# Designing a minibinder against a histidine kinase

The target is a HAMP domain-containing histidine kinase from Chitinophagaceae.

Target sequence: MKSIYFAHSSAPAPQLHVAGKAAPAVRCAKVSLHQLVSGLVQSLLPETIRRDNLVLNEIPRDLRVEADENMLAYVLWRLINGAIQSTQNECIRIEAIATDDRLIIRIKDVSTNFRHIISREYRQVLHVAEKLGGSINIENGKEYGMNAAFCISSSPVAA

Starting binder: MSSFFADSEDRDRAVRTARRLFRELRRELRERAGDDLEVYLERYEEAGERLLRVMIEEGLSLEIFRQVAFQLFAYFLDEIERAARR

Co-folded model of the target and the binder:
Amino acid sequence: MKSIYFAHSSAPAPQLHVAGKAAPAVRCAKVSLHQLVSGLVQSLLPETIRRDNLVLNEIPRDLRVEADENMLAYVLWRLINGAIQSTQNECIRIEAIATDDRLIIRIKDVSTNFRHIISREYRQVLHVAEKLGGSINIENGKEYGMNAAFCISSSPVAA
Amino acid sequence: MSSFFADSEDRDRAVRTARRLFRELRRELRERAGDDLEVYLERYEEAGERLLRVMIEEGLSLEIFRQVAFQLFAYFLDEIERAARR
Repeated sequence: MKSIYFAHSSAPAPQLHVAGKAAPAVRCAKVSLHQLVSGLVQSLLPETIRRDNLVLNEIPRDLRVEADENMLAYVLWRLINGAIQSTQNECIRIEAIATDDRLIIRIKDVSTNFRHIISREYRQVLHVAEKLGGSINIENGKEYGMNAAFCISSSPVAA
Repeated sequence: MSSFFADSEDRDRAVRTARRLFRELRRELRERAGDDLEVYLERYEEAGERLLRVMIEEGLSLEIFRQVAFQLFAYFLDEIERAARR
């Protein structure tokens, strides 16, 4: 495991140089999931073009999740990049389904190679997903492809 | 709560249409044109018109149209950059 990220035992607080007396609280914020994923997809455009892929963000614009935005971004970036690297000349679709107590973010039509392509980072990705109160599963797709499903607990506020 | 499922068949059809068109337009943008940037610009303009036409005729949602159009533009810029390096 990389020791640099949260090397000394804690959430983002140790990486913030303490300018005042109080360390910052763990960051849970209402995150627009569509906006977050759109930014990640935009940051991955060079890789997308290199693979001749098309990536579509089909997450509802009004879907919000209370979570640490950096951890959420990290997990999603790794999953989306892995999908892009596992496919060629394909359309990768990202959707989200919210239930009363769970949010499932699904990256559709990844290759059967997906697990191998992200294998070096996969344990770290799972670890961060677990810190978010979630899990990652690789599901069979309709024919030859797979889906990467990231499930996390939804905010107890919205129903 | 789960209202997306009511439109899933229409969404899947629109995505298949957008995917097919995107592949055609990308291929046409990449045809070699002897480093003539005006040809690449004309190809991009024609591709934009075809994409807009598909939105109108096939009922492609504005949201999907925007994402496909933006990525087509990114491919166009990549091709211009490649041509400039040659």

Every structure and binding outcome here comes from computation, not from experiment.

## Round 1

What does F22→H do in the binder's first helix?

Result: The design ranks lower, so the starting binder remains the baseline. Both rings rest against target L54, and new contacts appear elsewhere, including a salt bridge from binder R26 to target D52. Histidine is more polar than phenylalanine, but the contacts do not explain the drop.

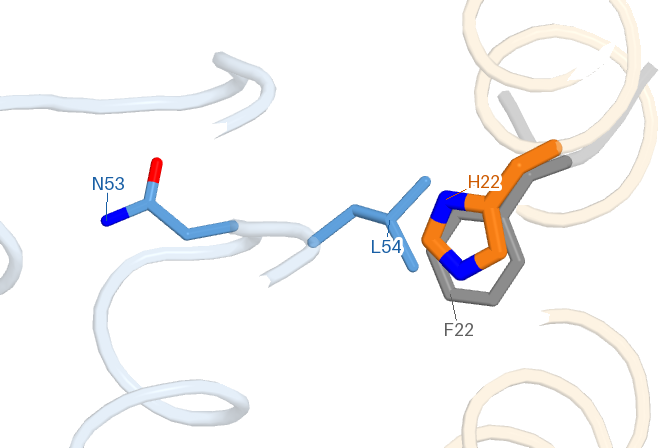
F22→H beside target N53 and L54, with the old side chain gray, the new one orange and target residues blue. Only one of the repeated predictions is pictured each time, with dashes for its possible hydrogen bonds; some don't hold up in repeat predictions, and the text doesn't count them.

## Round 2

How does the binder fare with E63→P + R66→K in helix 3?

Result: It comes out far behind in the prediction, and the pair is dropped. Binder E63 hydrogen-bonds to target H34 and forms a salt bridge with target R61, which also lies near binder R66. The variant cannot be placed reliably on the target. Proline removes the acid and may distort the helix, though neither change is tested alone.

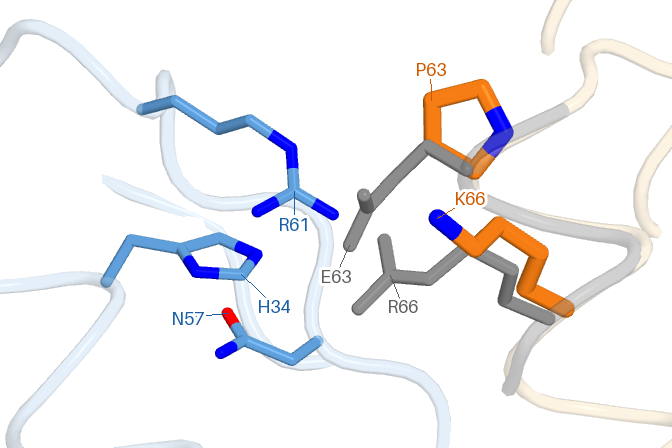
E63→P + R66→K with target H34, N57 and R61.

## Round 3

What follows from M1→N + D78→L?

Result: The pair underperforms badly in silico and is discarded. Binder position 1, in a loop, has no lasting contact either way. In helix 3, D78 lies against target I49, whereas L78 meets target F6. Binder Y75 loses its contacts with target T48 and D52, and binder V15 leaves target L56, suggesting a wider disturbance.

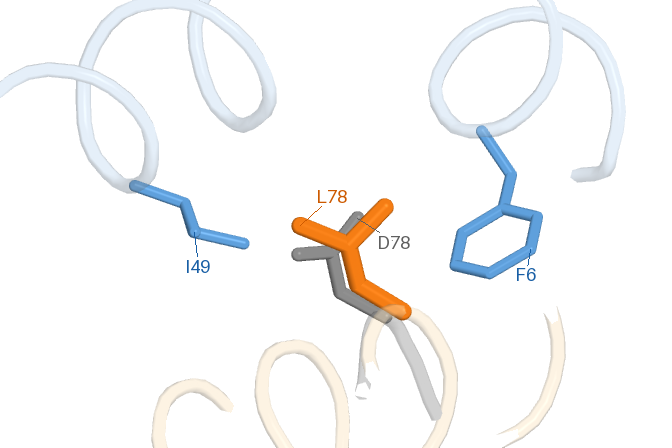
D78→L with target F6 and I49, the old binder overlaid on the new pose.

## Round 4

Where does V15→I + E63→D leave the design?

Result: It ranks higher and becomes the baseline. Binder I15 touches target L56 and R93 just as valine does, and binder D63 keeps the bonds to target H34 and R61. A larger hydrophobic group or a shorter acid may fit more snugly, but the unchanged contacts cannot show which matters.

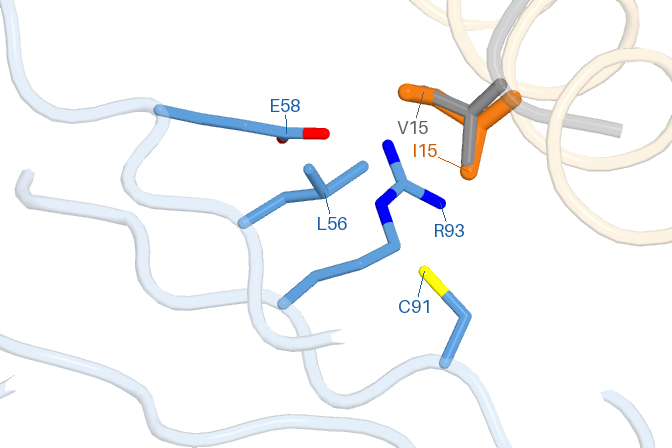
V15→I among target L56, E58, C91 and R93.

## Round 5

What does F22→H do on this baseline?

Result: It comes out behind in the prediction and is not kept. Histidine takes over the contact with target L54, and binder R26 again gains a salt bridge to target D52. No lost contact accounts for the outcome.

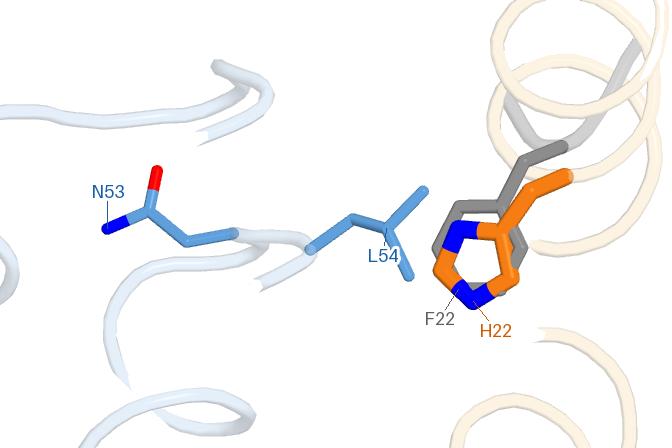
F22→H next to target N53 and L54.

## Round 6

How do two asparagines, R11→N + Q71→N, affect the binder?

Result: The variant underperforms in silico, so the baseline stands. Binder R11, in helix 1, forms a salt bridge with target E58, while N11 only grazes target R93. In helix 3, N71 still touches target L54 but lacks glutamine's hydrogen bond to the target's V55 backbone. Asparagine may be too short to reach it, and either loss could matter.

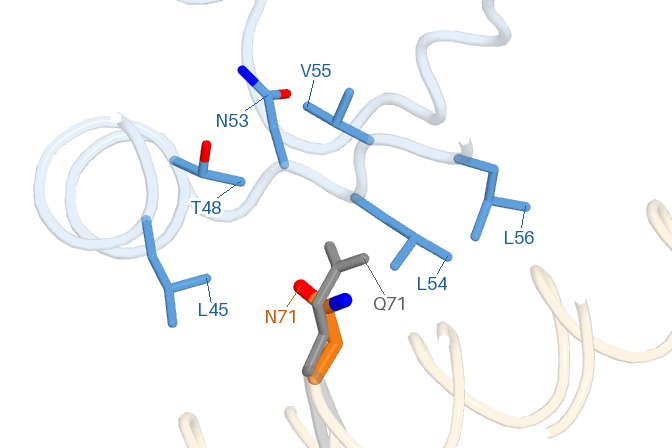
Q71→N with target L45, T48 and N53 through L56.

## Round 7

What happens with I15→D + R23→Y in helix 1?

Result: This design ranks far lower and is set aside. Binder D15 gives up isoleucine's packing against target L56 and R93 and puts a negative charge near target E58. Binder Y23 trades arginine's hydrogen bond to the target's N89 backbone for bonds to the backbone at E90 and C91. Lost packing and repulsion at position 15 are plausible causes, but the tyrosine may contribute.

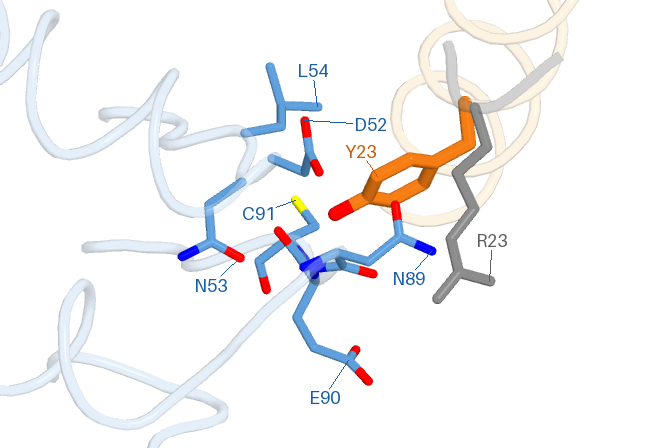
R23→Y with target residues including N89, E90 and C91.

## Round 8

Does swapping one positive side chain for another, R19→K, matter?

Result: Lysine comes out behind in the prediction, and arginine stays. From helix 1, both form a salt bridge with target E90 and touch target C91, so the contacts leave the difference unexplained.

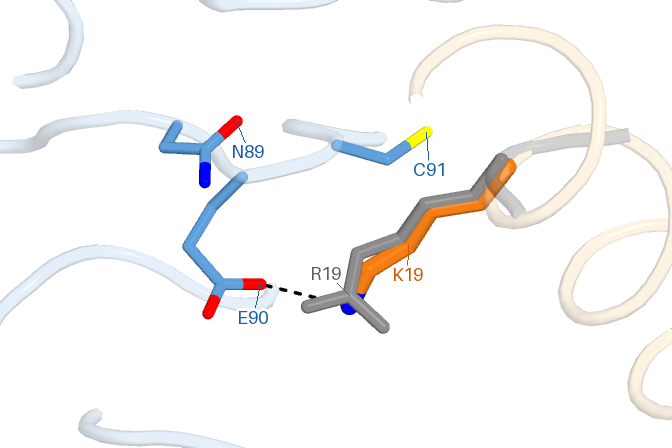
R19→K beside target N89, E90 and C91.

## Round 9

What is the effect of R30→N + Y75→F?

Result: The design underperforms by a wide margin in silico, and neither change is kept. Binder N30 loses arginine's salt bridge to target D52. Binder F75 still meets target I49 but leaves target D52, and without the hydroxyl it cannot hydrogen-bond to the target backbone at T48 and N53. Both changes remove polar contacts around one target loop, which probably explains their joint cost.

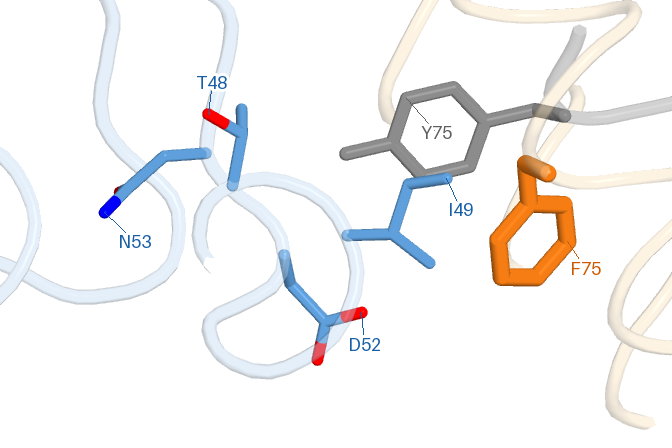
Y75→F with target T48, I49, D52 and N53.

## Round 10

What comes of removing a charge from helix 1 with D12→N?

Result: The two designs rank about level, and the baseline keeps D12. Its salt bridge with target R93 becomes a hydrogen bond in the variant, suggesting that a neutral polar partner is enough here.

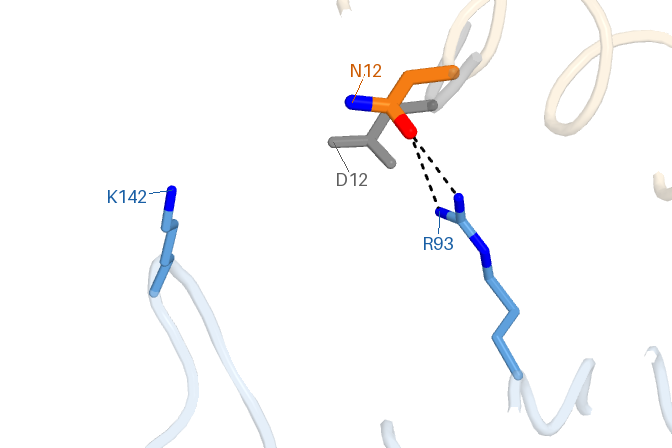
D12→N with target R93 and K142.

## Round 11

What about adding a charge with S3→E?

Result: The prediction hardly moves, and the change is not carried forward. Neither residue, early in the binder's first helix, stays in touch with the target, which may be why the charge matters little.

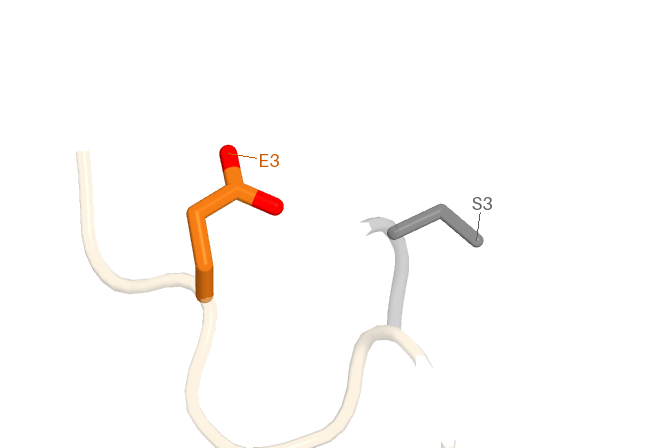
S3→E, the old binder overlaid on the new pose, with no target residue near enough to draw.

## Round 12

How does F22→H + R23→K compare with the baseline?

Result: It ranks lower and is dropped. Binder H22 stays against target L54, while binder K23 touches target N89 without arginine's backbone hydrogen bond. Elsewhere, binder R26 gains a salt bridge to target D52, and binder Q71 reaches target L45. Since F22→H alone also trails this baseline, the lysine's share is unclear.

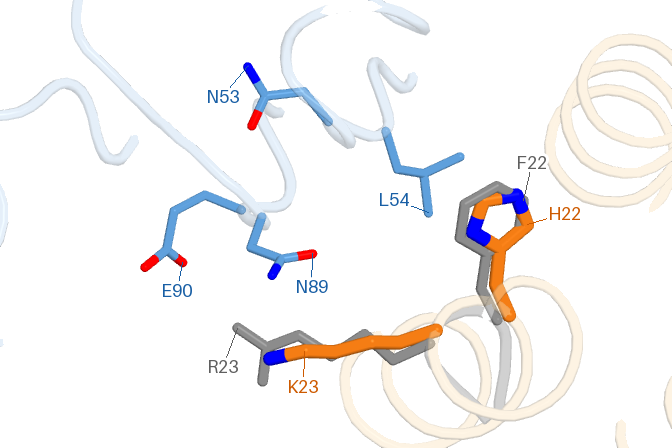
F22→H + R23→K with target N53, L54, N89 and E90.

## Round 13

What does R19→A + A74→R do across helices 1 and 3?

Result: The design outperforms the baseline in silico and replaces it. Binder A19 keeps the contact with target C91 but loses the salt bridge to target E90. Where binder A74 only brushes target L45 and I49, R74 settles against L45, as binder Q71 now does too. Arginine's long hydrocarbon stem may cover that leucine better, though the credit belongs to the pair.

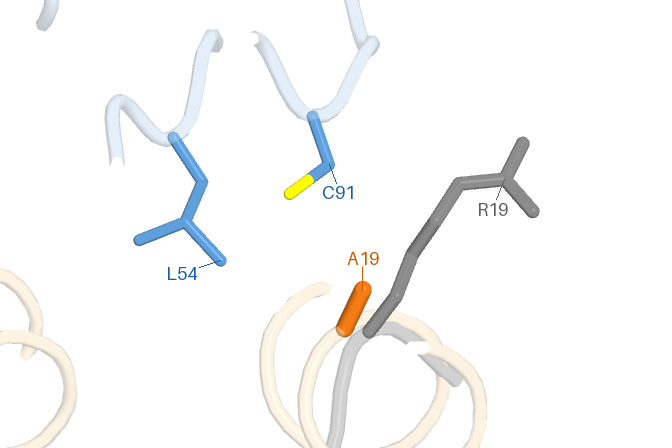
R19→A with target L54 and C91, the old binder overlaid on the new pose.

## Round 14

How does the design respond to D63→A?

Result: It comes out behind in the prediction, so binder D63 stays. Alanine loses both the hydrogen bond to target H34 and the salt bridge to target R61, and the binder sits differently. The acid appears to help anchor helix 3.

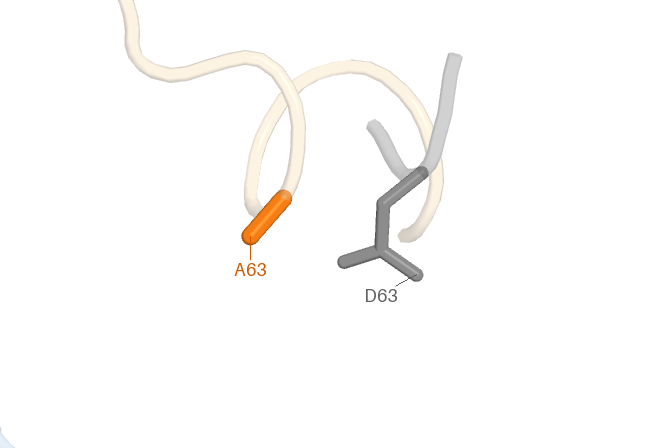
D63→A, the old binder overlaid on the new pose, with no target residue within drawing range.

## Round 15

What does F22→H do with binder A19 and R74 in place?

Result: This time it ranks higher and is carried forward. Histidine rests against target L54 as phenylalanine does, and binder R23 regains its hydrogen bond to the target's N89 backbone. That bond may help. The same change ranks lower in rounds 1 and 5, so its effect seems to depend on its surroundings, perhaps on binder position 19, one helical turn away.

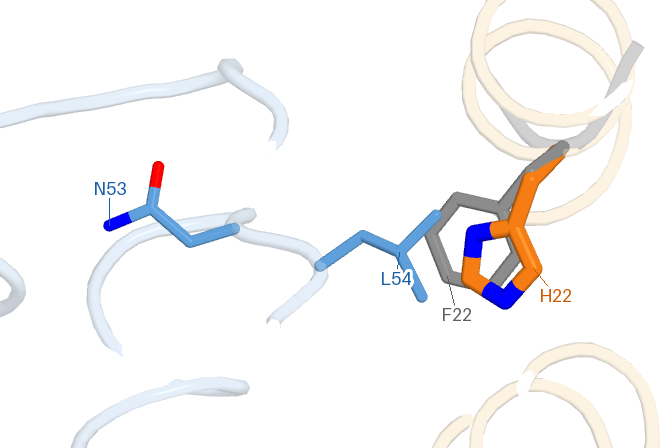
F22→H alongside target N53 and L54.

## What the predictions favor

The best design carries V15→I + R19→A + F22→H + E63→D + A74→R. It ranks far higher than the start, and its interface is predicted with confidence.

Final binder: MSSFFADSEDRDRAIRTAARLHRELRRELRERAGDDLEVYLERYEEAGERLLRVMIEEGLSLDIFRQVAFQLFRYFLDEIERAARR

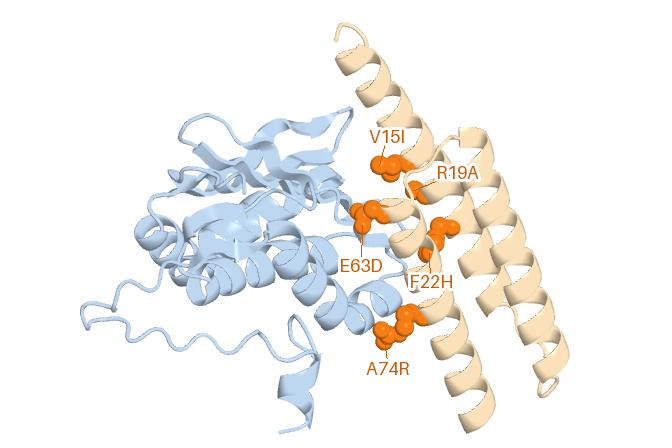
The final complex, target pale blue and binder pale orange, with side chains that differ from the start as orange spheres.

On binder helix 3, the predictions favor an acid at 63, facing target H34 and R61. Paired changes also support glutamine at 71 and tyrosine at 75, both bonding to the target backbone, along with arginine at 74 against target L45 and aspartate at 78 beside target I49.

On helix 1, they favor a hydrophobic residue at 15 and arginines at 23 and 30, facing target N89 and D52, again on evidence from pairs. Position 12 accepts aspartate or asparagine opposite target R93. Position 19 can do without its salt bridge when alanine comes with binder R74, and only in that setting is histidine preferred to phenylalanine at 22.

The predictions discourage alanine at binder position 63 and lysine at 19. With less certainty about individual causes, they also argue against proline at 63, leucine at 78, an acid at 15 near target E58, and trimming the side chains that hydrogen-bond to the target's backbone.